Mutating a nanobody against a Morganellaceae recombinase domain-containing protein

Our target is a recombinase domain-containing protein from Morganellaceae, or possibly a single domain of it. The site is a largely helical surface bordered by loops, and our binder is a nanobody.

The target sequence: MLAGKADIPPYTYNESAVVSVVNLVLSEGIDNERIIAERINEAGYQTKGAKAWDKHIYSAWKRHKSITGALN

The starting nanobody: QVQLQESGGGLVQAGGSLRLSCAASGSSVSTNPVTWYRQAPGKQREWVATMFDNGRILYASSVEGRFTLSRDNAKNTVYLQMNSLKPEDTAVYYCNLQEGLNRYWGQGTQVTVSS

Predicted starting complex, target first:
């Protein structure tokens, strides 16, 4: 029996993980938004809309969220 | 309330090994990223390694190849195996759990690498 093409499972947005990647990259001294977005993608995390991150999405996300504790 | 407790620190000779533990309660290490940081006296806090909920592990370049993260979900604990220790690894090691926008910290465990 061959499994047919299944629907891609719904992506569950993981804010904890996105914030952790952002904090990690900032702690390395990197604040380039395109690089940050690429690092989130490389870690395997998508946006709420289940899309890849880019610098514009990251910039909008950052403006919407507080990351004040990110550099402790 | 989320609590983290680090343990396993101590004094060790260069070239030696230690295993640190970060035991969490009030939140899950299986669904929230757990990160080790370290801070030596007079220096800024430095990222060491992160265990993500999807199983990915990232290491700082200064420790890659020498340090290994692992996780025991049943014990709700993350481990940092530190091998080939150097005097430069001397620091207080802190674990951190990221739950949404909230960061939770343990009180730290001292690692001292002599000579």
């Amino acid at each position: 029996m061959l499994a047919g093409k299944a629907d891609i499972p719904p992506y569950t947005y993981n804010e904890s993980a996105v914030v952790s990647v952002v904090n990690l990259v900032l702690s390395e001294g990197i604040d380039n938004e395109r690089i940050i977005a690429e690092r989130i993608n490389e870690a395997g995390y998508q946006t709420k809309g289940a899309k890849a991150w880019d610098k514009h999405i990251y910039s909008a996300w950052k403006r919407h969220k507080s990351i004040t504790g990110a550099l402790n | 309330q989320v609590q983290l407790q680090e343990s396993g620190g101590g004094l060790v000779q260069a070239g030696g090994s230690l295993r640190l533990s970060c035991a969490a309660s009030g939140s899950s290490v299986s669904t929230n990223p757990v990160t080790w940081y370290r801070q030596a006296p007079g220096k800024q806090r430095e990222w060491v390694a992160t265990m993500f909920d999807n199983g990915r592990i990232l290491y700082a370049s200064s420790v890659e190849g020498r340090f290994t993260l692992s996780r025991d979900n049943a014990k709700n604990t993350v481990y940092l195996q530190m091998n080939s220790l150097k005097p430069e690894d001397t620091a207080v090691y802190y674990c951190n759990l990221q739950e949404g926008l909230n960061r939770y910290w343990g009180q730290g465990t001292q690692v001292t690498v002599s000579s």

We number each chain sequentially, without an antibody scheme. At the start, the binder's CDR1 rests Pro33 against target Ser16, Ala17 and Ser20. CDR2 gathers around target Tyr45, CDR3 reaches target Glu15, Ser16 and Val19, and framework Trp47 lies on target Leu24 and Glu28.

Each trial mutates the best binder so far, which we call the parent. Structures and outcomes alike are computed, and none is measured in an assay.

Trial 1. Under Arg56→Asn and Leu58→Phe, the predicted affinity moves sharply upward. Arg56 hydrogen-bonds to the backbone of target Glu42 and leans on target Ala43, whereas Asn56 bonds to the Ala43 backbone. Position 58 shifts its contact from target Leu24 to Ala43, and binder Phe52 gains target Ala17, Ser20 and Leu24. The larger ring may help CDR2 fill the space against the helices, though we cannot separate the two mutations. Both are carried forward.

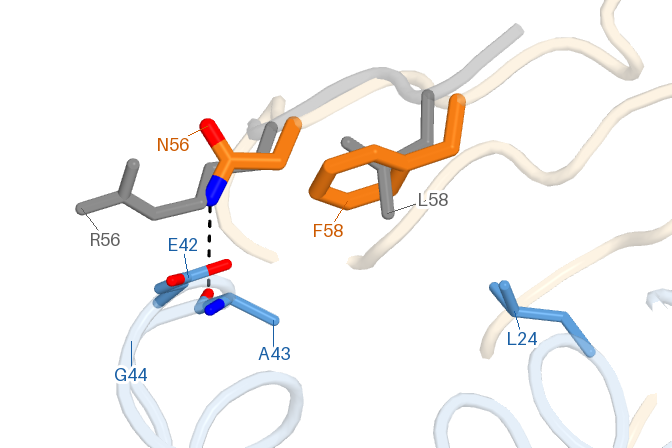
Arg56→Asn and Leu58→Phe, with old side chains in gray and new ones in orange, beside target Leu24, Glu42 and Ala43 in blue. Throughout, dashed lines are the polar contacts of just the one model drawn; the text goes by what most predictions agree on, which may be fewer bonds.

Trial 2. With Thr50→Ile and Leu101→Ile, affinity for the target is expected to decrease. Ile50 settles against target Leu24, which threonine only grazes. But where Leu101 reaches target Glu15, Ser66, Ile67 and Ala70, Ile101 keeps only Ala70, and binder Phe52 loses target Ser20 and Leu24. Isoleucine branches closer to the backbone than leucine, which may be a poorer shape for position 101. We keep the parent.

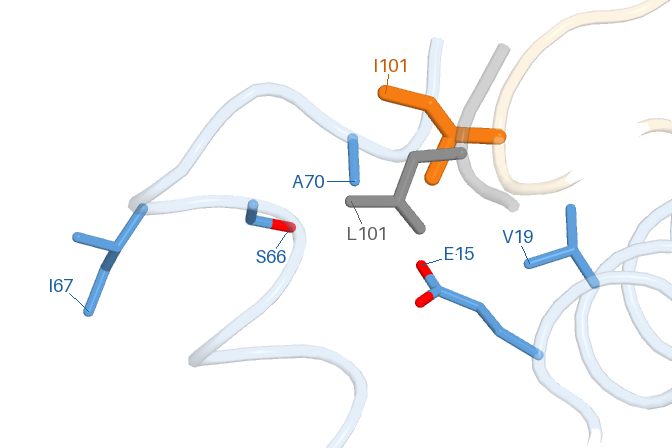
Leu101→Ile beside target Glu15, Ser66, Ile67 and Ala70.

Trial 3. The variant with Gln98→Leu and Arg103→His behaves in the prediction as a badly compromised binder. Leu98 lies against target Ser16 and Val19, as glutamine does. The shorter His103, however, gives up arginine's hydrogen bond to target Asn72 and merely brushes target Ala70. Lost reach at 103 or lost polarity at 98 could be responsible, and neither mutation is kept.

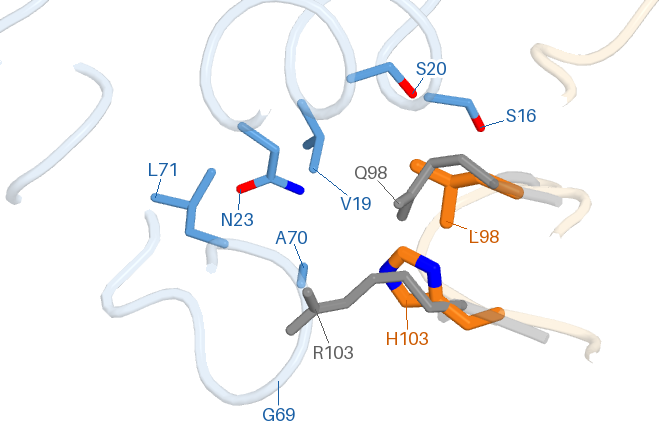
Gln98→Leu and Arg103→His beside target Ser16, Val19 and Ala70.

Trial 4. There is reason to expect that Thr50→Ile with Phe58→Leu makes binding much weaker. Ile50 again meets target Leu24, but Leu58 finds no lasting contact to replace the ring's hold on target Ala43. Binder Phe52 loses target Ser20 and Leu24, and binder Asn54 loses a backbone hydrogen bond with target Tyr45. This suggests a useful role for Phe58, although Ile50 may share the cost. The parent stands.

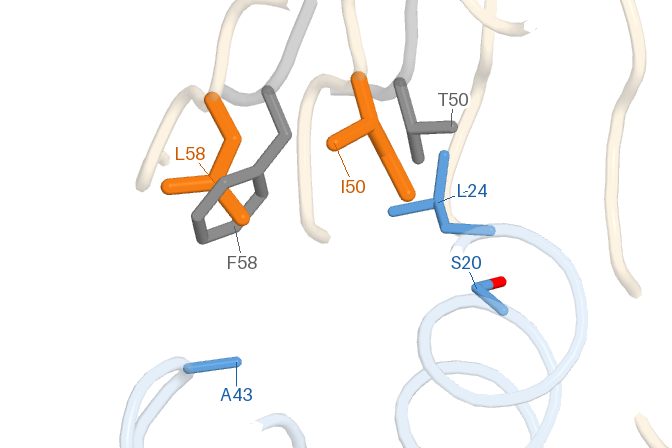
Thr50→Ile and Phe58→Leu beside target Ser20, Leu24 and Ala43.

Trial 5. According to the prediction, the variant with Gly100→Arg and Leu101→Ile binds far worse than the parent. Arg100 preserves the backbone hydrogen bond to target Ser16, while Ile101 again retreats to target Ala70 alone. The backbone bond between binder Asn54 and target Tyr45 also goes. The loop may need both leucine's shape and glycine's flexibility, and we retain them.

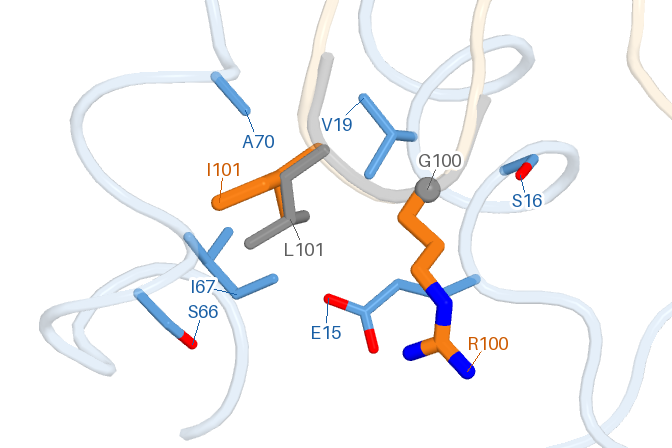
Gly100→Arg and Leu101→Ile beside target Glu15, Ser16 and Ala70.

Trial 6. Asn56→Arg with Glu99→Leu leaves the nanobody a stronger binder, as modelled. The restored arginine keeps asparagine's hydrogen bond to the backbone of target Ala43 and also rests against that residue, plausibly through its longer side chain. Position 99 only skims target Ser16 before and after, so its contacts explain nothing here. This pair gives us the new parent.

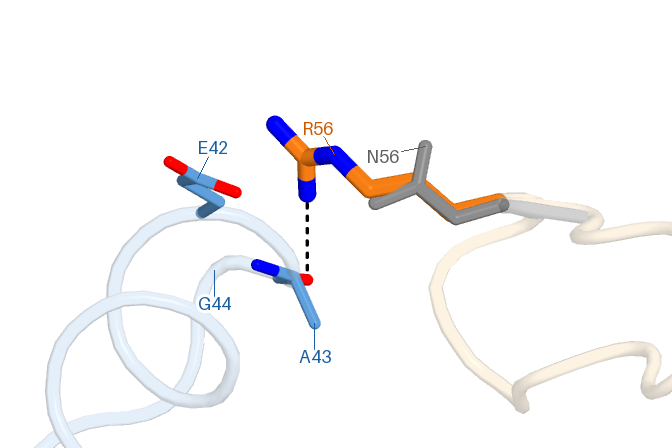
Asn56→Arg beside target Glu42, Ala43 and Gly44.

Trial 7. Under Arg56→Asn and Arg103→Tyr, the computed affinity moves steeply downward. In the parent, Arg56 holds target Ala43 and Arg103 hydrogen-bonds to target Asn72. The variant cannot be placed reliably, so we have no new contacts to read. Losing both long, positive side chains may loosen separate parts of the interface at once. We keep the arginines.

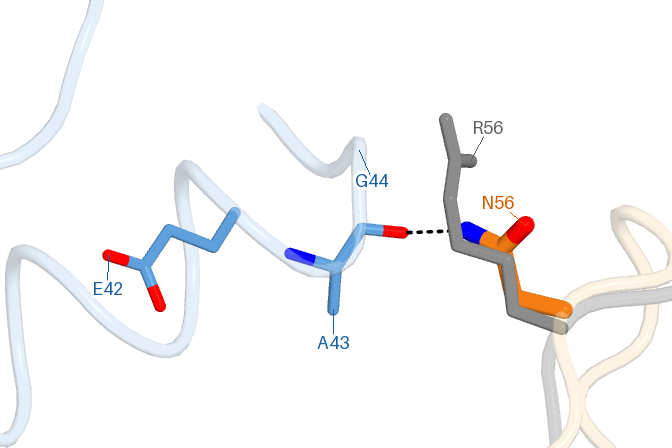
Arg56→Asn beside target Glu42, Ala43 and Gly44.

Trial 8. With Thr31→Glu and Phe52→Leu, affinity is predicted to increase. Neither residue at 31 makes lasting contact with the target. Leu52 keeps the ring's contacts with target Val21 and Tyr45 but drops Ala17 and Ser20. Meanwhile, binder Thr50 closes on target Leu24, and binder Arg56 moves its hydrogen bond from the backbone of target Ala43 to that of Glu42. A smaller residue at 52 may let its neighbours settle, though the new charge at 31 could also contribute. Both mutations join the parent.

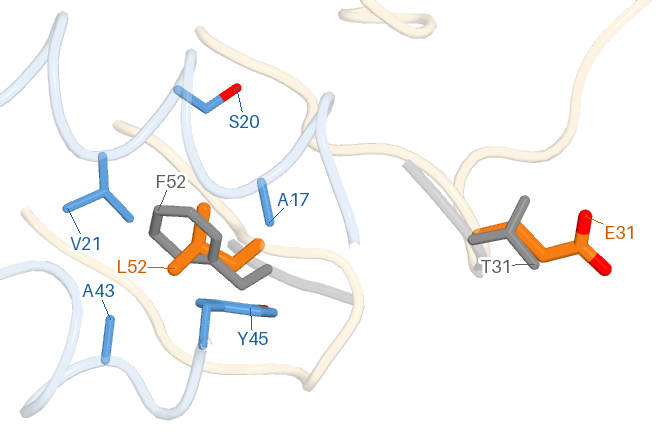
Thr31→Glu and Phe52→Leu with target Ala17, Ser20, Val21 and Tyr45.

Trial 9. The variant with Pro33→Phe and Gln98→Met is modelled as a severely compromised binder. The pose shifts: Phe33 leaves target Ser16 and reaches Val21 and Tyr45, while position 98 slides from target Ser16 and Val19 to Ser20, Asn23 and Leu24. Binder Trp47 loses target Leu24, Ser27 and Glu28. New contacts form, but they apparently cannot repay the displacement of the framework. We discard the pair.

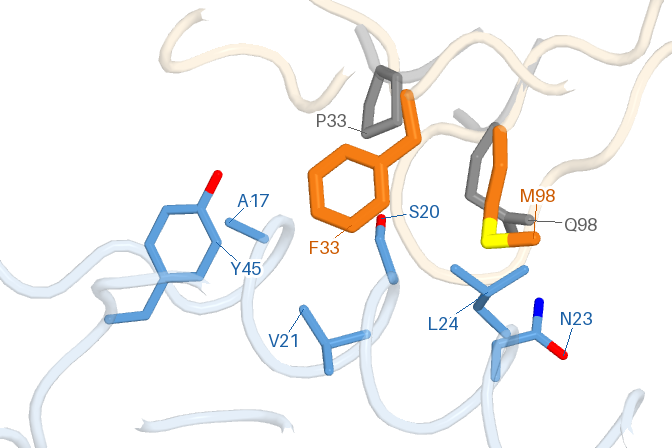
Pro33→Phe and Gln98→Met, with the old binder laid onto the new pose, beside target Ser20, Val21, Asn23 and Tyr45.

Trial 10. We can expect Asp53→Met with Gly100→His to make binding much weaker. Methionine touches target Asn14, Ala17 and Tyr45, but does not replace aspartate's hydrogen bonds to Asn14 and Tyr45. The pose shifts, and binder positions 98 and 100 both lose their backbone bonds to target Ser16. Nonpolar contact seems a poor substitute for these directional bonds, and the parent stays.

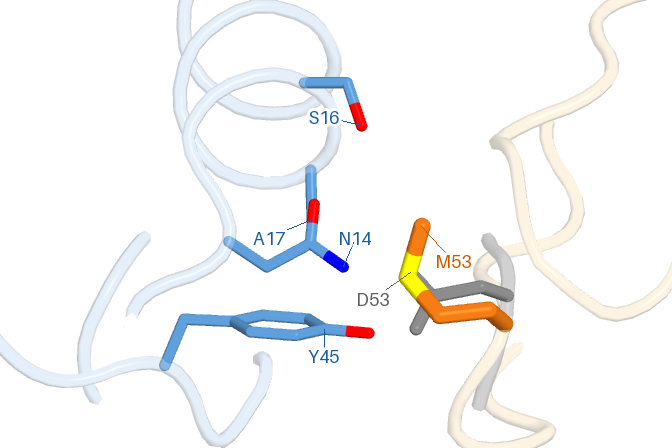
Asp53→Met beside target Asn14, Ala17 and Tyr45.

Trial 11. According to the prediction, the variant with Asp53→Glu and Arg103→Lys binds about as well as the parent. Glu53 still offers a carboxylate to target Asn14 and Tyr45. Lys103 trades the hydrogen bond to target Asn72 for one to the backbone of target Ala70. Preserving charge and hydrogen bonding probably explains the tolerance. With no clear gain, we keep the parent.

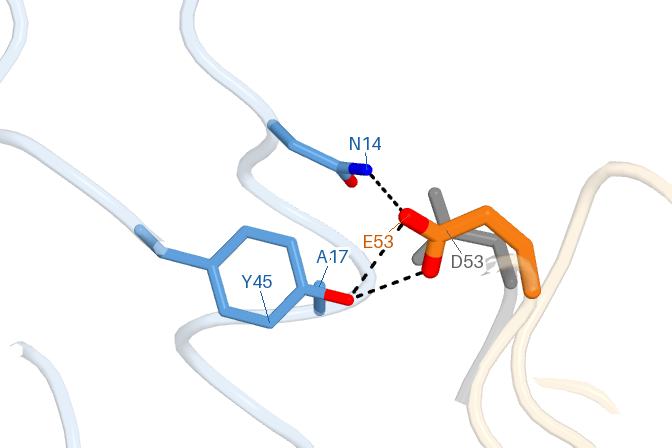
Asp53→Glu beside target Asn14, Ala17 and Tyr45.

Trial 12. Thr50→Ser with Asp53→Phe leaves us a far weaker predicted binder. No dependable pose emerges, so we reason from the parent, where Thr50 touches target Leu24 and Asp53 bonds to target Asn14 and Tyr45. Serine lacks threonine's methyl group, and a phenyl ring cannot reproduce those hydrogen bonds. Either loss could matter, and neither mutation goes forward.

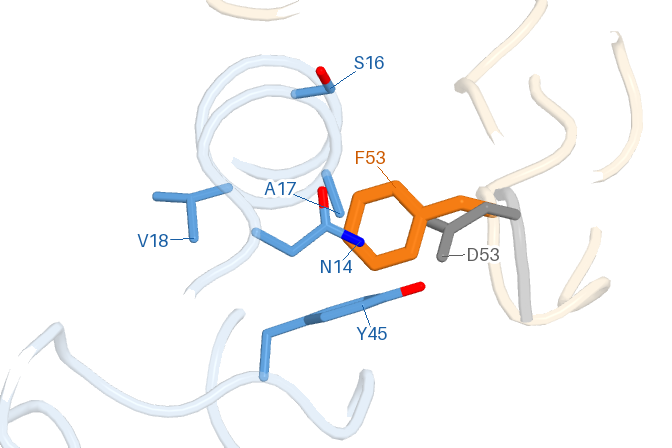
Asp53→Phe, laid onto the parent's pose, beside target Asn14, Ala17 and Tyr45.

Trial 13. Under Pro33→Lys and Leu101→Asn, the modelled affinity falls a long way. In the parent, Pro33 fits against target Ser16, Ala17 and Ser20, and Leu101 against target Glu15 and Ala70. The variant's placement is uncertain, but a long, charged lysine may crowd the helix, while asparagine offers less nonpolar surface than leucine. The parent is unchanged.

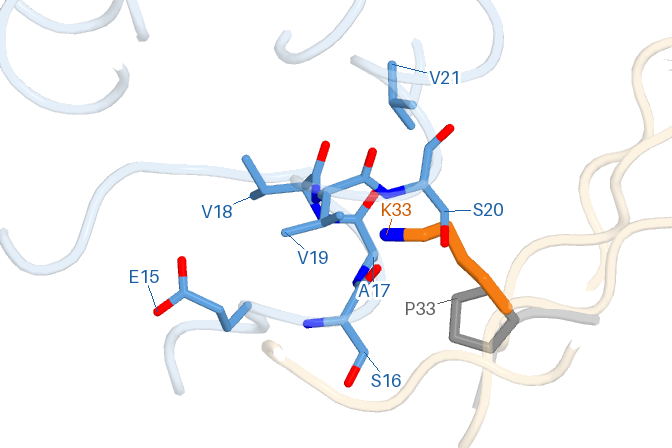
Pro33→Lys, laid onto the parent's pose, beside target Ser16, Ala17 and Ser20.

Trial 14. With Leu99→Pro and Gly100→Lys, affinity is expected to decrease greatly. The parent's Leu99 hardly meets the target, but its Gly100 makes a backbone hydrogen bond to target Ser16. We have no trustworthy pose for the variant. Adding proline and removing glycine both restrict the backbone, so CDR3 may no longer adopt the shape that bond needs. We set the pair aside.

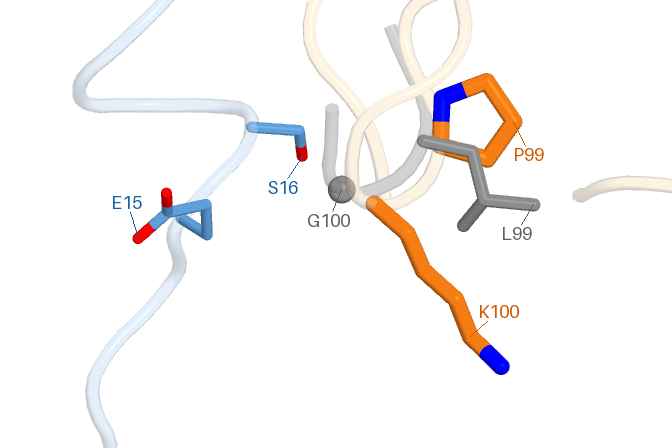
Leu99→Pro and Gly100→Lys beside target Glu15 and Ser16.

Trial 15. The variant with Gln98→Leu and Arg103→Phe behaves, by computation, as a much poorer binder. The parent's Gln98 sits on target Ser16 and Val19, and its Arg103 bonds to target Asn72. Both replacements are nonpolar, and phenylalanine's side chain cannot supply that bond. This may explain the loss, though the variant's pose is too uncertain to confirm it. The parent remains.

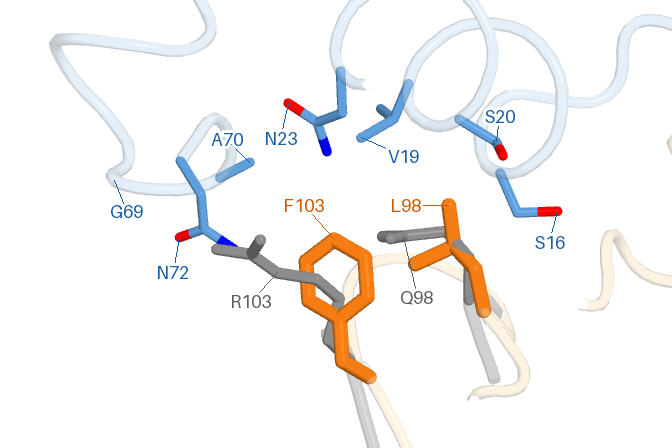
Gln98→Leu and Arg103→Phe beside target Ser16, Val19 and Asn72.

Trial 16. There is reason to expect that Asp53→Ser with Asn54→Asp makes binding far weaker. In the parent, both residues hydrogen-bond to target Tyr45, with Asp53 also engaging target Asn14 and Asn54 the backbone of target Ala43. The variant has no reliable placement. Serine may be too short, and aspartate cannot donate a hydrogen bond to a backbone carbonyl as asparagine can. We keep neither.

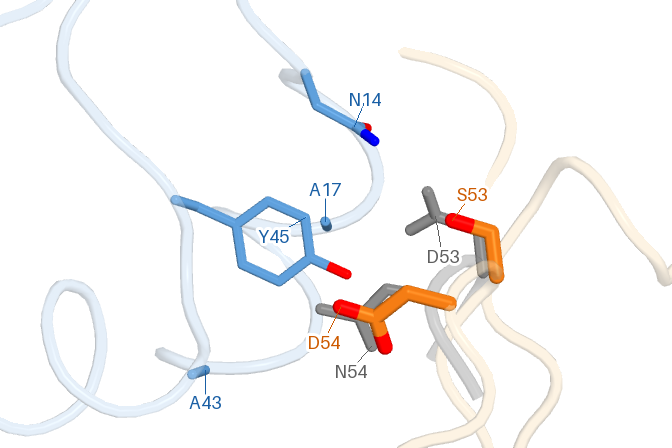
Asp53→Ser and Asn54→Asp, laid onto the parent's pose, beside target Asn14, Ala43 and Tyr45.

Trial 17. According to the prediction, the variant with Gln98→Leu and Arg103→Tyr binds worse than the parent. Leu98 still touches target Ser16 and Val19 but loses the backbone bond to Ser16. Tyr103 exchanges target Asn72 for hydrogen bonds to target Asn23 and the Ala70 backbone. Only a hydroxyl separates this variant from that of trial 15, so those bonds plausibly soften the loss, although Tyr103 does not secure a pose in trial 7. The parent stands.

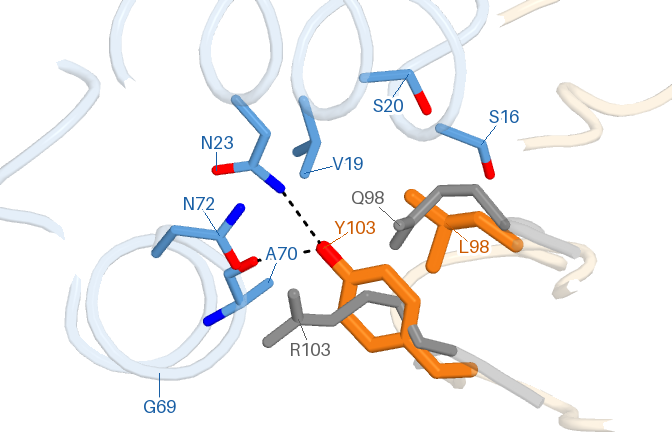
Gln98→Leu and Arg103→Tyr beside target Ser16, Asn23, Ala70 and Asn72.

The best design overall is therefore the one from trial 8. It differs from the start by Thr31→Glu, Phe52→Leu, Leu58→Phe and Glu99→Leu, and is predicted to bind far better, with a confidently modelled interface.

Its sequence: QVQLQESGGGLVQAGGSLRLSCAASGSSVSENPVTWYRQAPGKQREWVATMLDNGRIFYASSVEGRFTLSRDNAKNTVYLQMNSLKPEDTAVYYCNLQLGLNRYWGQGTQVTVSS

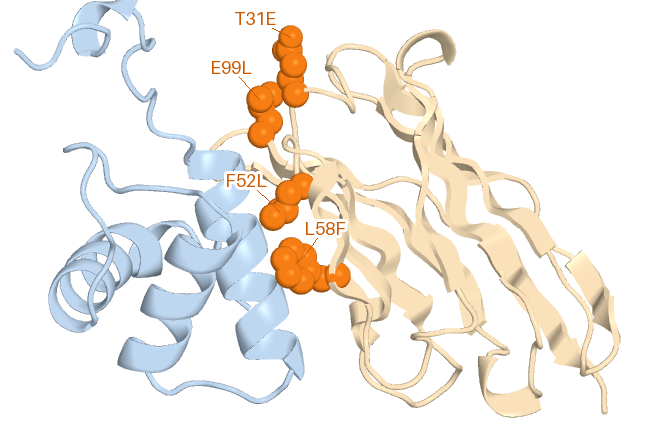
The final complex, with the target in pale blue, the binder in pale orange and the side chains that differ from the start as orange spheres.

So what does this target want from a binder? Our mutations come in pairs, so preferences at single positions are inferences. In CDR2, the predictions favor a carboxylate at 53, aspartate or glutamate, for target Asn14 and Tyr45, with Asn54 bonding to target Tyr45 and Ala43, and Arg56 reaching the backbone around target Glu42. They favor nonpolar contact alongside: binder Leu52 on target Val21 and Tyr45, and binder Trp47, Thr50 and Phe58 around target Leu24.

Near target Ser16, they favor a binder with compact Pro33, polar Gln98 and flexible Gly100. Binder position 101 does best as leucine, spanning target Glu15 and Ala70, and 103 as a long, positive hydrogen-bond donor, arginine or lysine. Binder Glu31 and Leu99 belong to improved variants but have no evident role at the interface.

The predictions disfavor nonpolar replacements at binder positions 53 and 98, aromatic rings at 103, bulk at 33 or 100, and isoleucine at 50 or 101. Above all, they favor adjusting the nonpolar fit while keeping the hydrogen bonds to target Asn14, Ser16 and Tyr45 intact.